# A nanobody on the helices and loops of chemosensory protein 12

Let's begin with a phenylalanine. It sits on a helix of our target, chemosensory protein 12 from Cimicomorpha, where the nanobody's CDR1 and CDR3 loops both meet its ring. Nearby are more hydrophobic side chains, an arginine and a largely polar loop.

Here is the target: MVWLLLCFLLFAAGRAEDMTQEDMEFYTRVFEEVDPDFILDNERILTSYLKCFYSEIECNAHAEVVKKSIPNVLATVCGRCSDKQKGIFKYSLNKFIPAHPKDWERILSIYDPTGEAWPKVKEFIES

And here is the starting nanobody: QVQLVESGGGLVQPGGSLRLSCVASGFTTLEFLFADHGWFRQAPGKEREGLSLIEGSSPSNTSYSDSVKGRFTISRDNAKNTVYLQMNSLKPEDTAVYYCVAILDLDSGRYEYWGQGTQVTVSS

A model of the two together, with the target as the first chain:
Amino acid sequence: MVWLLLCFLLFAAGRAEDMTQEDMEFYTRVFEEVDPDFILDNERILTSYLKCFYSEIECNAHAEVVKKSIPNVLATVCGRCSDKQKGIFKYSLNKFIPAHPKDWERILSIYDPTGEAWPKVKEFIES
Amino acid sequence: QVQLVESGGGLVQPGGSLRLSCVASGFTTLEFLFADHGWFRQAPGKEREGLSLIEGSSPSNTSYSDSVKGRFTISRDNAKNTVYLQMNSLKPEDTAVYYCVAILDLDSGRYEYWGQGTQVTVSS
């Protein structure tokens, strides 16, 4: 019984796919060097990311990594993030949510369907 | 500053192959990923001709001019900020200076970056 619940929670929260060493190096560089405003301040770029998150278009390499990370980042409140990544997460959501509230609702409906993650994430980004 | 530097040009016999490389420096990782990347060429006395494009927003979406379709393949290596043009079944008509281009279309403006070019000569 406990094992079945754990397996279900892992599936519901999403699991990162196995990554190659080359993927890890690329994603480390991308996350450490990314200016979130490059995405957030450019509507064409932001729209491309959102459509990727909605599975409406093929994702570019960075957007694919971000998309795959969404369930874990929400469920753990960036629990596997470095301090710098937590700062980017907090900054990015505080800028994104007021500007794009309908898109935020849609992201939550896809990636937090039980509604369990959002209250904890909200508390974090408001602290 | 953004710089695009082509390499891999040279002299080749008809029917041969070359692989051009375009190394982009001065781009952030996201700028390179989101930019559209392409190849153009210009033969002496002719207008610059667009050859191929790979879209940043849809990286499997590539396009080719009729003059090179089926012979040339564009690809990219995001870890190296490099774009490639594989040129097969080369003909004397392919003799030109080859340029890579990166197009970054932002809310602040449309930015086009061009390399200095690399010479390709197809001759017996």
């Amino acid at each position: 019984m406990v094992w079945l619940l754990l397996c279900f929670l892992l599936f519901a929260a999403g699991r990162a796919e196995d990554m190659t060493q080359e993927d890890m190096e690329f994603y480390t560089r991308v996350f450490e060097e990314v200016d979130p405003d490059f995405i957030l301040d450019n509507e064409r770029i932001l729209t491309s990311y959102l459509k990727c998150f909605y599975s409406e278009i093929e994702c570019n390499a960075h957007a694919e990594v971000v998309k795959k990370s969404i369930p874990n980042v929400l469920a753990t409140v960036c629990g596997r993030c470095s301090d710098k990544q937590k700062g980017i997460f907090k900054y990015s959501l505080n800028k994104f949510i007021p500007a794009h509230p309908k898109d935020w609702e849609r992201i939550l409906s896809i990636y937090d369907p039980t509604g369990e993650a959002w209250p904890k994430v909200k508390e974090f980004i408001e602290s | 500053q953004v710089q695009l530097v082509e390499s891999g040009g040279g002299l080749v016999q008809p029917g041969g192959s070359l692989r051009l490389s375009c190394v982009a420096s001065g781009f952030t990782t996201l700028e390179f990923l989101f930019a559209d990347h392409g190849w153009f060429r210009q033969a002496p006395g002719k207008e610059r001709e667009g050859l191929s494009l790979i879209e940043g927003s849809s990286p499997s979406n590539t396009s080719y001019s009729d003059s090179v379709k089926g012979r040339f393949t564009i690809s990219r290596d995001n870890a190296k900020n490099t774009v490639y043009l594989q040129m097969n079944s080369l003909k004397p008509e392919d003799t030109a200076v080859y340029y890579c281009v990166a197009i970054l279309d932002l809310d602040s403006g449309r930015y086009e970056y061009w390399g200095q070019g690399t010479q390709v000569t197809v001759s017996s």

Numbering runs sequentially along each chain, with no antibody scheme. Nothing here has been measured at the bench: the structures and the effects on binding all come from computation.

Our phenylalanine is target F38, and against it the binder places L30 and E31 from CDR1 and L106 from CDR3. Binder D36 and D105 form salt bridges with target R44, while CDR2 lies along the loop carrying target E58 and N60. We will compare each candidate with the best design so far, and mutations always refer to the binder.

## CDR3 and its neighbours around the target's arginine

We start with L30->W and D107->Y together, a candidate predicted to bind far more weakly. In the starting design, L30 rests against target F38, I39 and H62, while D107 in CDR3 hydrogen-bonds with target N42 and the backbone of E43. With the larger rings, the model finds no reliable pose. Crowding is plausible, but we cannot assign it to either position.

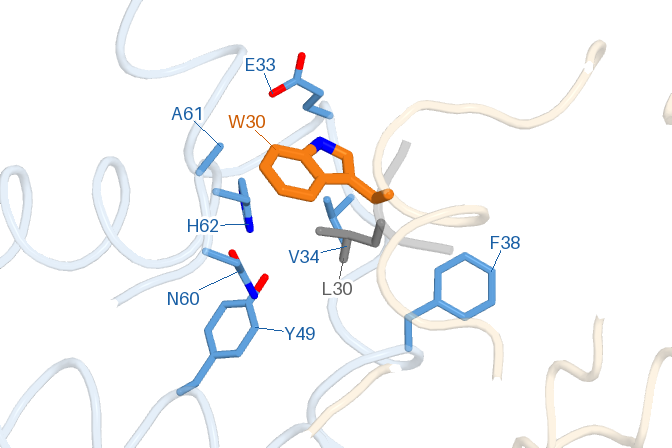
L30->W near target F38, Y49 and H62, with the old side chain gray, the new one orange and target residues blue. In every panel, a dashed line is a polar contact in that particular model; a bond that most other predictions lack is treated as absent in the text.

Pairing S57->K with D107->E is also predicted to weaken binding greatly. S57 in CDR2 only grazes target S48, I57 and E58, and lysine brings length and a positive charge there. Glutamate keeps the charge at binder position 107 but moves it a carbon farther out, which might spoil the hydrogen bond to the target backbone. The complex is too uncertain to check, and the starting design stays.

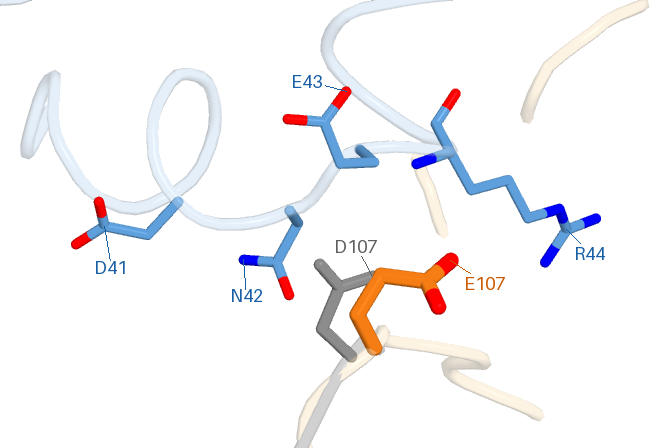
D107->E, laid onto the earlier design's pose, beside target D41, N42, E43 and R44.

Now take D105->Q alone, which is predicted to strengthen binding. This CDR3 aspartate has a salt bridge with target R44, whereas the neutral glutamine hardly reaches it. The contacts don't explain the gain. One possibility is that, with binder D36 already paired to that arginine, another carboxylate costs more to strip of water than it returns. We carry Q105 forward.

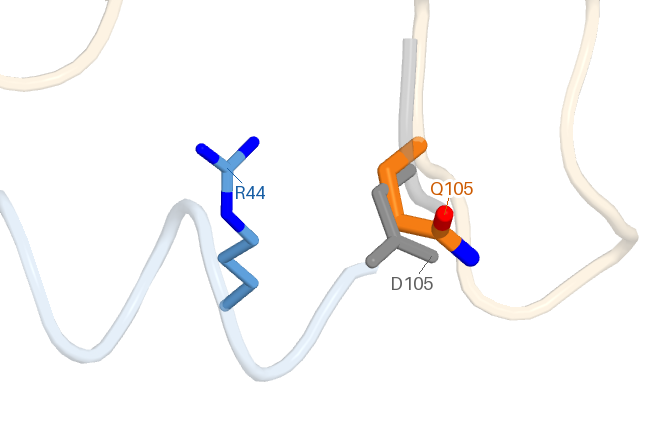
D105->Q next to target R44.

On that background, F34->L with D36->E gives much weaker predicted binding. Both are in CDR1: F34 now lies against target F38, I45 and Y49, and D36 pairs with target R44. Leucine gives up the flat ring and glutamate shifts the charge outward. Either could disturb the fit, but we have no trustworthy structure to tell us which.

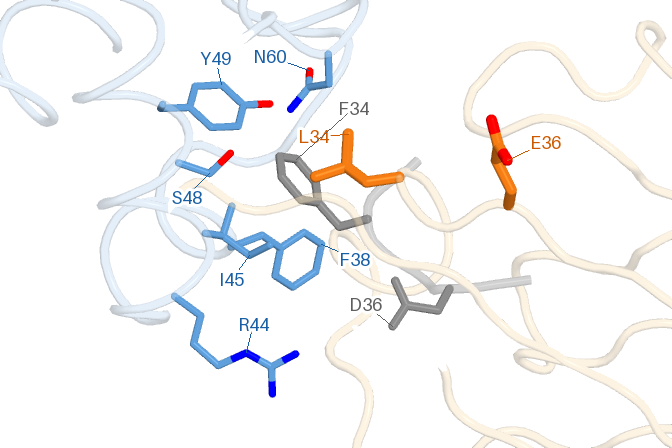
F34->L and D36->E among target F38, R44, I45 and Y49.

What about D107->Y by itself? The candidate is predicted to bind far more weakly. Aspartate sits against target N42, hydrogen-bonds to it through its own backbone, and also bonds to the backbone of target E43. With tyrosine, no dependable arrangement emerges. So this mutation does harm without any change at position 30, and I infer that a short polar side chain suits this spot.

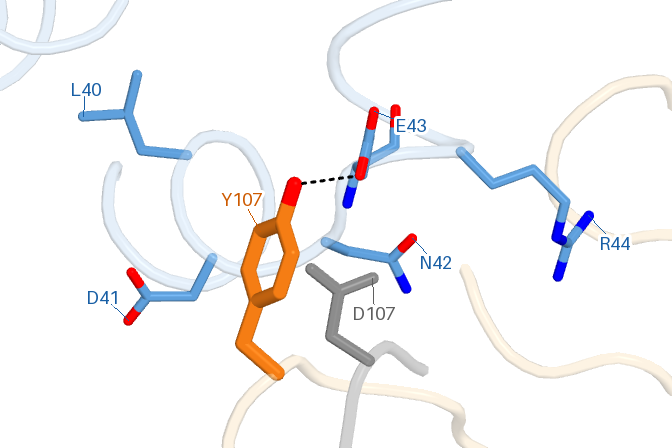
D107->Y beside the target stretch from L40 to R44.

## CDR1 along the target's helices

The combination of L30->M and S57->T leaves predicted binding about the same. Methionine keeps the packing against target F38 and I39 but loses H62. Threonine comes into closer contact with target R44 and S48 and hydrogen-bonds to the arginine. Meanwhile, the binder's framework residues N78 and A79 lose their backbone hydrogen bonds to target R29. Gains and losses may cancel, and neither mutation is kept.

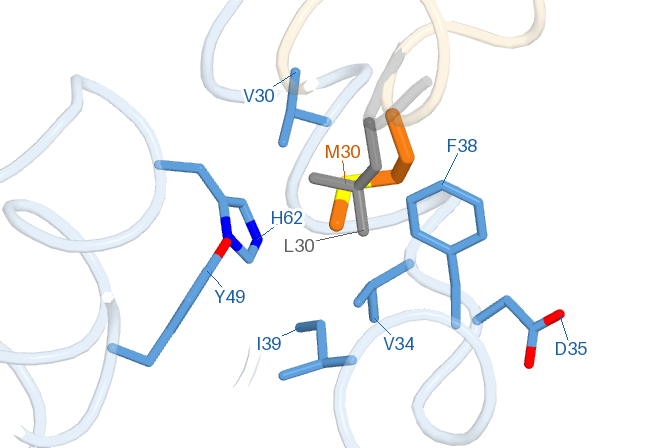
L30->M among target residues including F38, I39 and H62.

With F34->Y, predicted binding is again essentially unchanged. The ring still meets target F38, I45 and Y49, and the tyrosine now also touches target N60 and hydrogen-bonds to it. Notice that an added hydrogen bond need not pay, since a hydroxyl gives up bonds to water when it enters an interface. The best design so far keeps its phenylalanine.

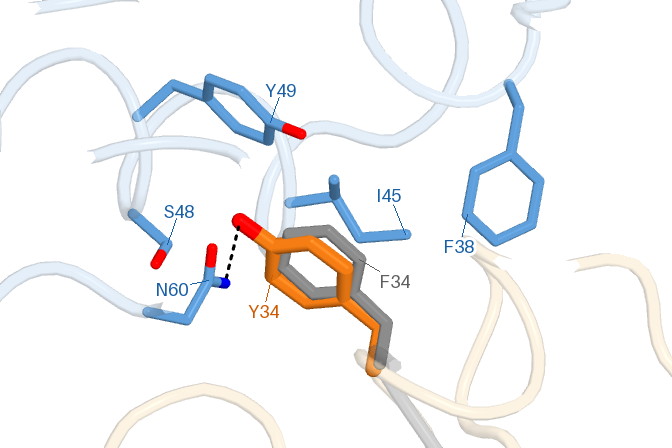
F34->Y with target F38, I45, S48, Y49 and N60.

T29->S makes little difference to predicted binding. This CDR1 threonine leans on target F26 and V30 and hydrogen-bonds to target R29 and E33. Serine, lacking the methyl group, retains only the bond to E33. That suggests the other contacts contribute little, though T29 stays in place.

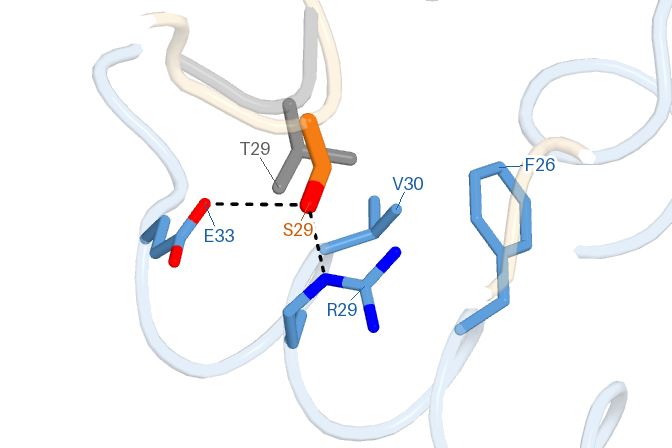
T29->S beside target F26, R29, V30 and E33.

Next come F34->L and D107->S, which together are predicted to weaken binding sharply. One removes the ring that meets target F38, I45 and Y49, and the other removes the carboxylate beside target N42 and E43. The model cannot place this candidate with confidence. We have seen leucine at 34 only alongside another mutation, so its own effect remains unknown.

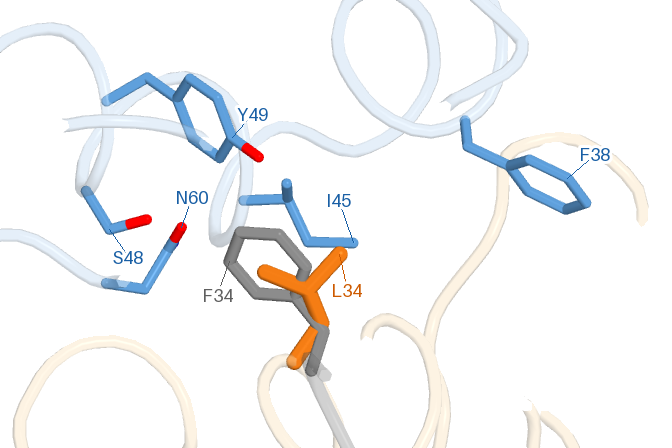
F34->L facing target F38, I45, S48, Y49 and N60.

## The surface around target F38 and I45

A candidate carrying G56->A and L106->F is predicted to bind much more weakly. G56 in CDR2 just brushes target N60, while L106 in CDR3 nestles against target F38 and N42. Alanine restricts a backbone that glycine leaves flexible, and phenylalanine is larger and flatter than leucine. Without a settled pose, both remain suspects.

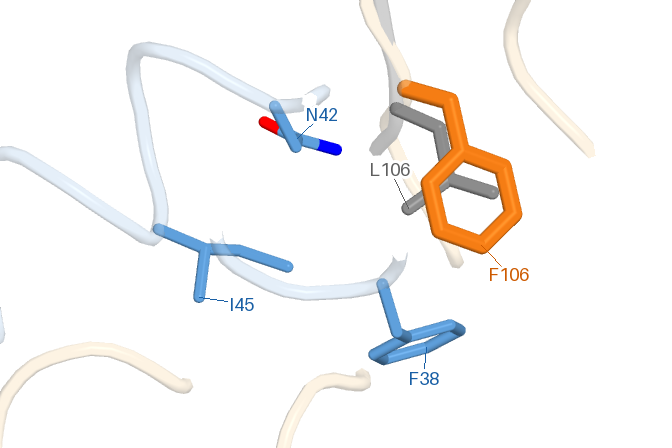
L106->F near target F38, N42 and I45.

Combine L106->T with R110->T, and predicted binding is far weaker too, with no credible complex to inspect. R110, also in CDR3, has no consistent contact with the target. Suspicion therefore falls on losing leucine's packing against target F38 and N42, although the arginine could matter through charge or loop shape.

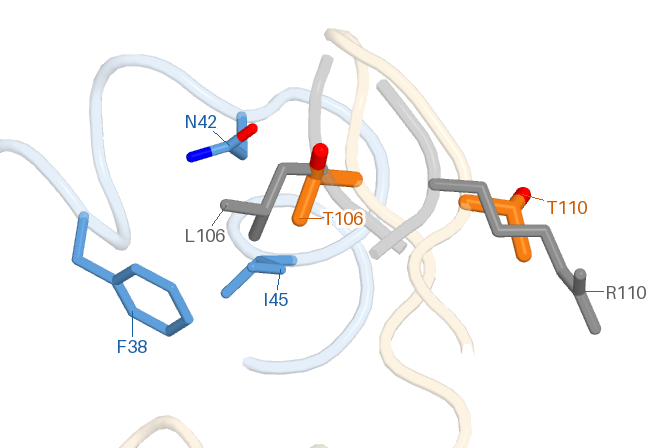
L106->T and R110->T, shown with target F38, N42 and I45.

L106->N on its own is predicted to weaken binding greatly. Here the position is isolated. Asparagine branches much as leucine does, but it would offer a polar amide to target F38 where leucine offers hydrocarbon, and the model no longer settles on a pose. The likely lesson is that this contact needs to be nonpolar. Our best design so far still carries only D105->Q.

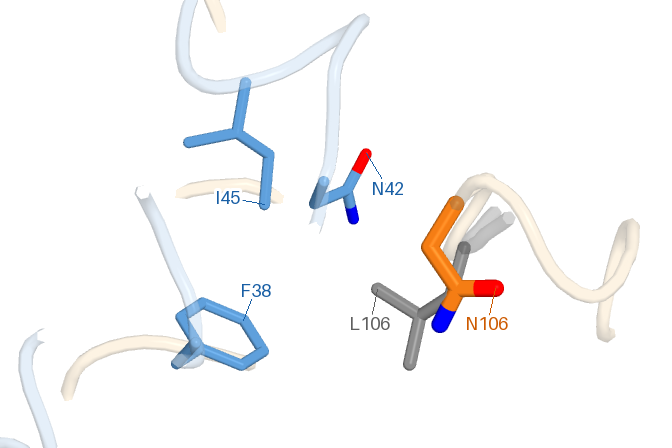
L106->N beside target F38, N42 and I45.

Back in CDR1, F34->W is predicted to strengthen binding greatly. Tryptophan preserves the packing against target F38, I45 and Y49, extends it to S48 and N60, and hydrogen-bonds to Y49, as phenylalanine's side chain cannot.

CDR2 responds as well: binder G56 gains a backbone hydrogen bond to target N60, and binder S58 and the backbone of S60 gain bonds to target E58. The salt bridge from binder D36 to target R44 disappears. I read this as the bond to Y49 and a better seated CDR2 outweighing that loss. W34 joins Q105 in the best design so far.

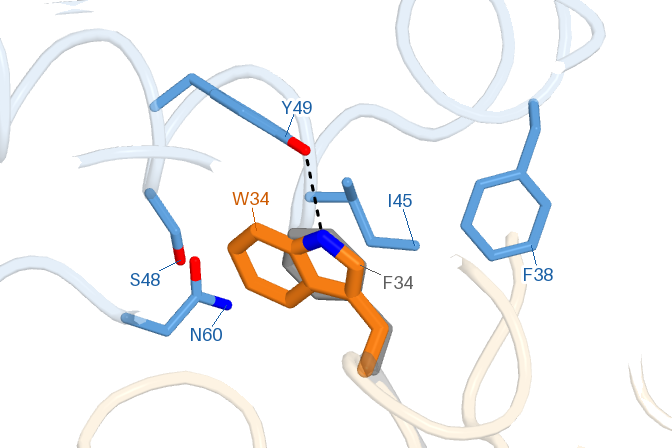
F34->W among target F38, I45, S48, Y49 and N60.

Adding L33->T and L106->W produces a candidate predicted to bind far more weakly. L33 in CDR1 lies across target F26, N60, A61 and H62, and threonine would offer less hydrophobic surface there. Tryptophan may be too bulky for leucine's place against target F38 and N42. The pose is unresolved, so we cannot divide the blame, and both leucines stay.

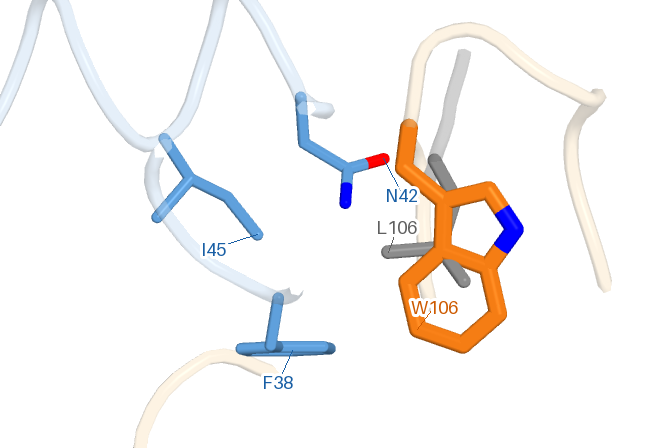
L106->W with target F38, N42 and I45.

## The target loop around E58 and N60

The S58->T candidate is predicted to bind about as tightly as the best design so far. In CDR2, serine's hydrogen bond to target E58 gives way to threonine's packing against the same residue, and binder S60 loses its backbone bond to that glutamate. This edge of the interface seems to tolerate either arrangement. We keep serine.

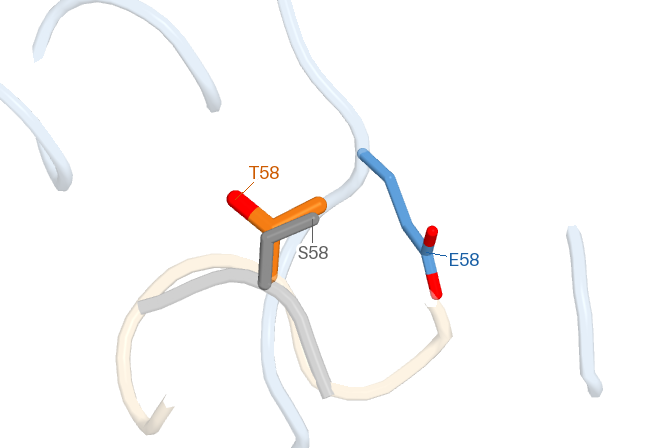
S58->T next to target E58.

Now consider W34->N with N61->S, a pair predicted to strengthen binding. Asparagine at 34 still packs against target F38 and I45. It gives up tryptophan's wider packing, but keeps the hydrogen bond to target Y49 and adds one to target N60. Binder position 61, in CDR2, makes no lasting target contact before or after.

Elsewhere, binder S58 shifts its hydrogen bond to the backbone of target E58, and binder L33 draws away from target N60. Well placed polar contacts at 34 may matter more than bulk, but an indirect contribution from S61 cannot be excluded. Both mutations are carried forward.

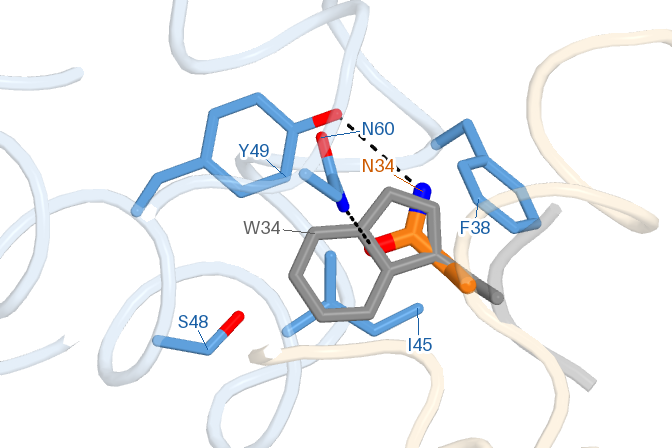
W34->N with target F38, I45, S48, Y49 and N60.

## The interface as a whole

That candidate is the best overall. It differs from the start by F34->N, N61->S and D105->Q, and it is predicted to bind far more tightly, with a confidently modelled interface.

Here is its sequence: QVQLVESGGGLVQPGGSLRLSCVASGFTTLEFLNADHGWFRQAPGKEREGLSLIEGSSPSSTSYSDSVKGRFTISRDNAKNTVYLQMNSLKPEDTAVYYCVAILQLDSGRYEYWGQGTQVTVSS

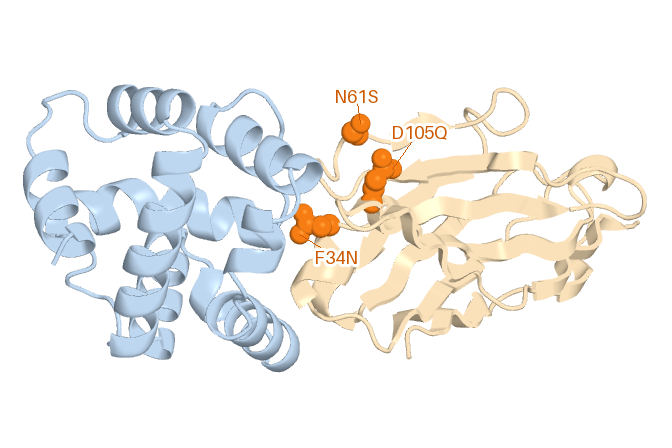
The whole final complex, with the target pale blue, the binder pale orange and the side chains that differ from the start as orange spheres.

So what does this target want? The predictions favor nonpolar cover for target F38, supplied by binder L30 and L106, with binder L33 against target F26 and H62. Beside L106, they favor aspartate at 107, hydrogen-bonded to target N42 and E43. Avoid asparagine at 106 and tyrosine at 107, each enough alone to weaken predicted binding greatly. Every other candidate altering either position also fares badly, though always with a second mutation present.

At binder position 34, the predictions favor a side chain that packs against target F38 and I45 while hydrogen-bonding to target Y49. Tryptophan does this, and so does asparagine in the company of S61. Small CDR2 residues provide hydrogen bonds to target E58 and N60, and binder positions 29 and 58 accept either serine or threonine. At binder position 105, neutral glutamine is preferred to aspartate, so avoid assuming that the target's R44 needs another negative charge.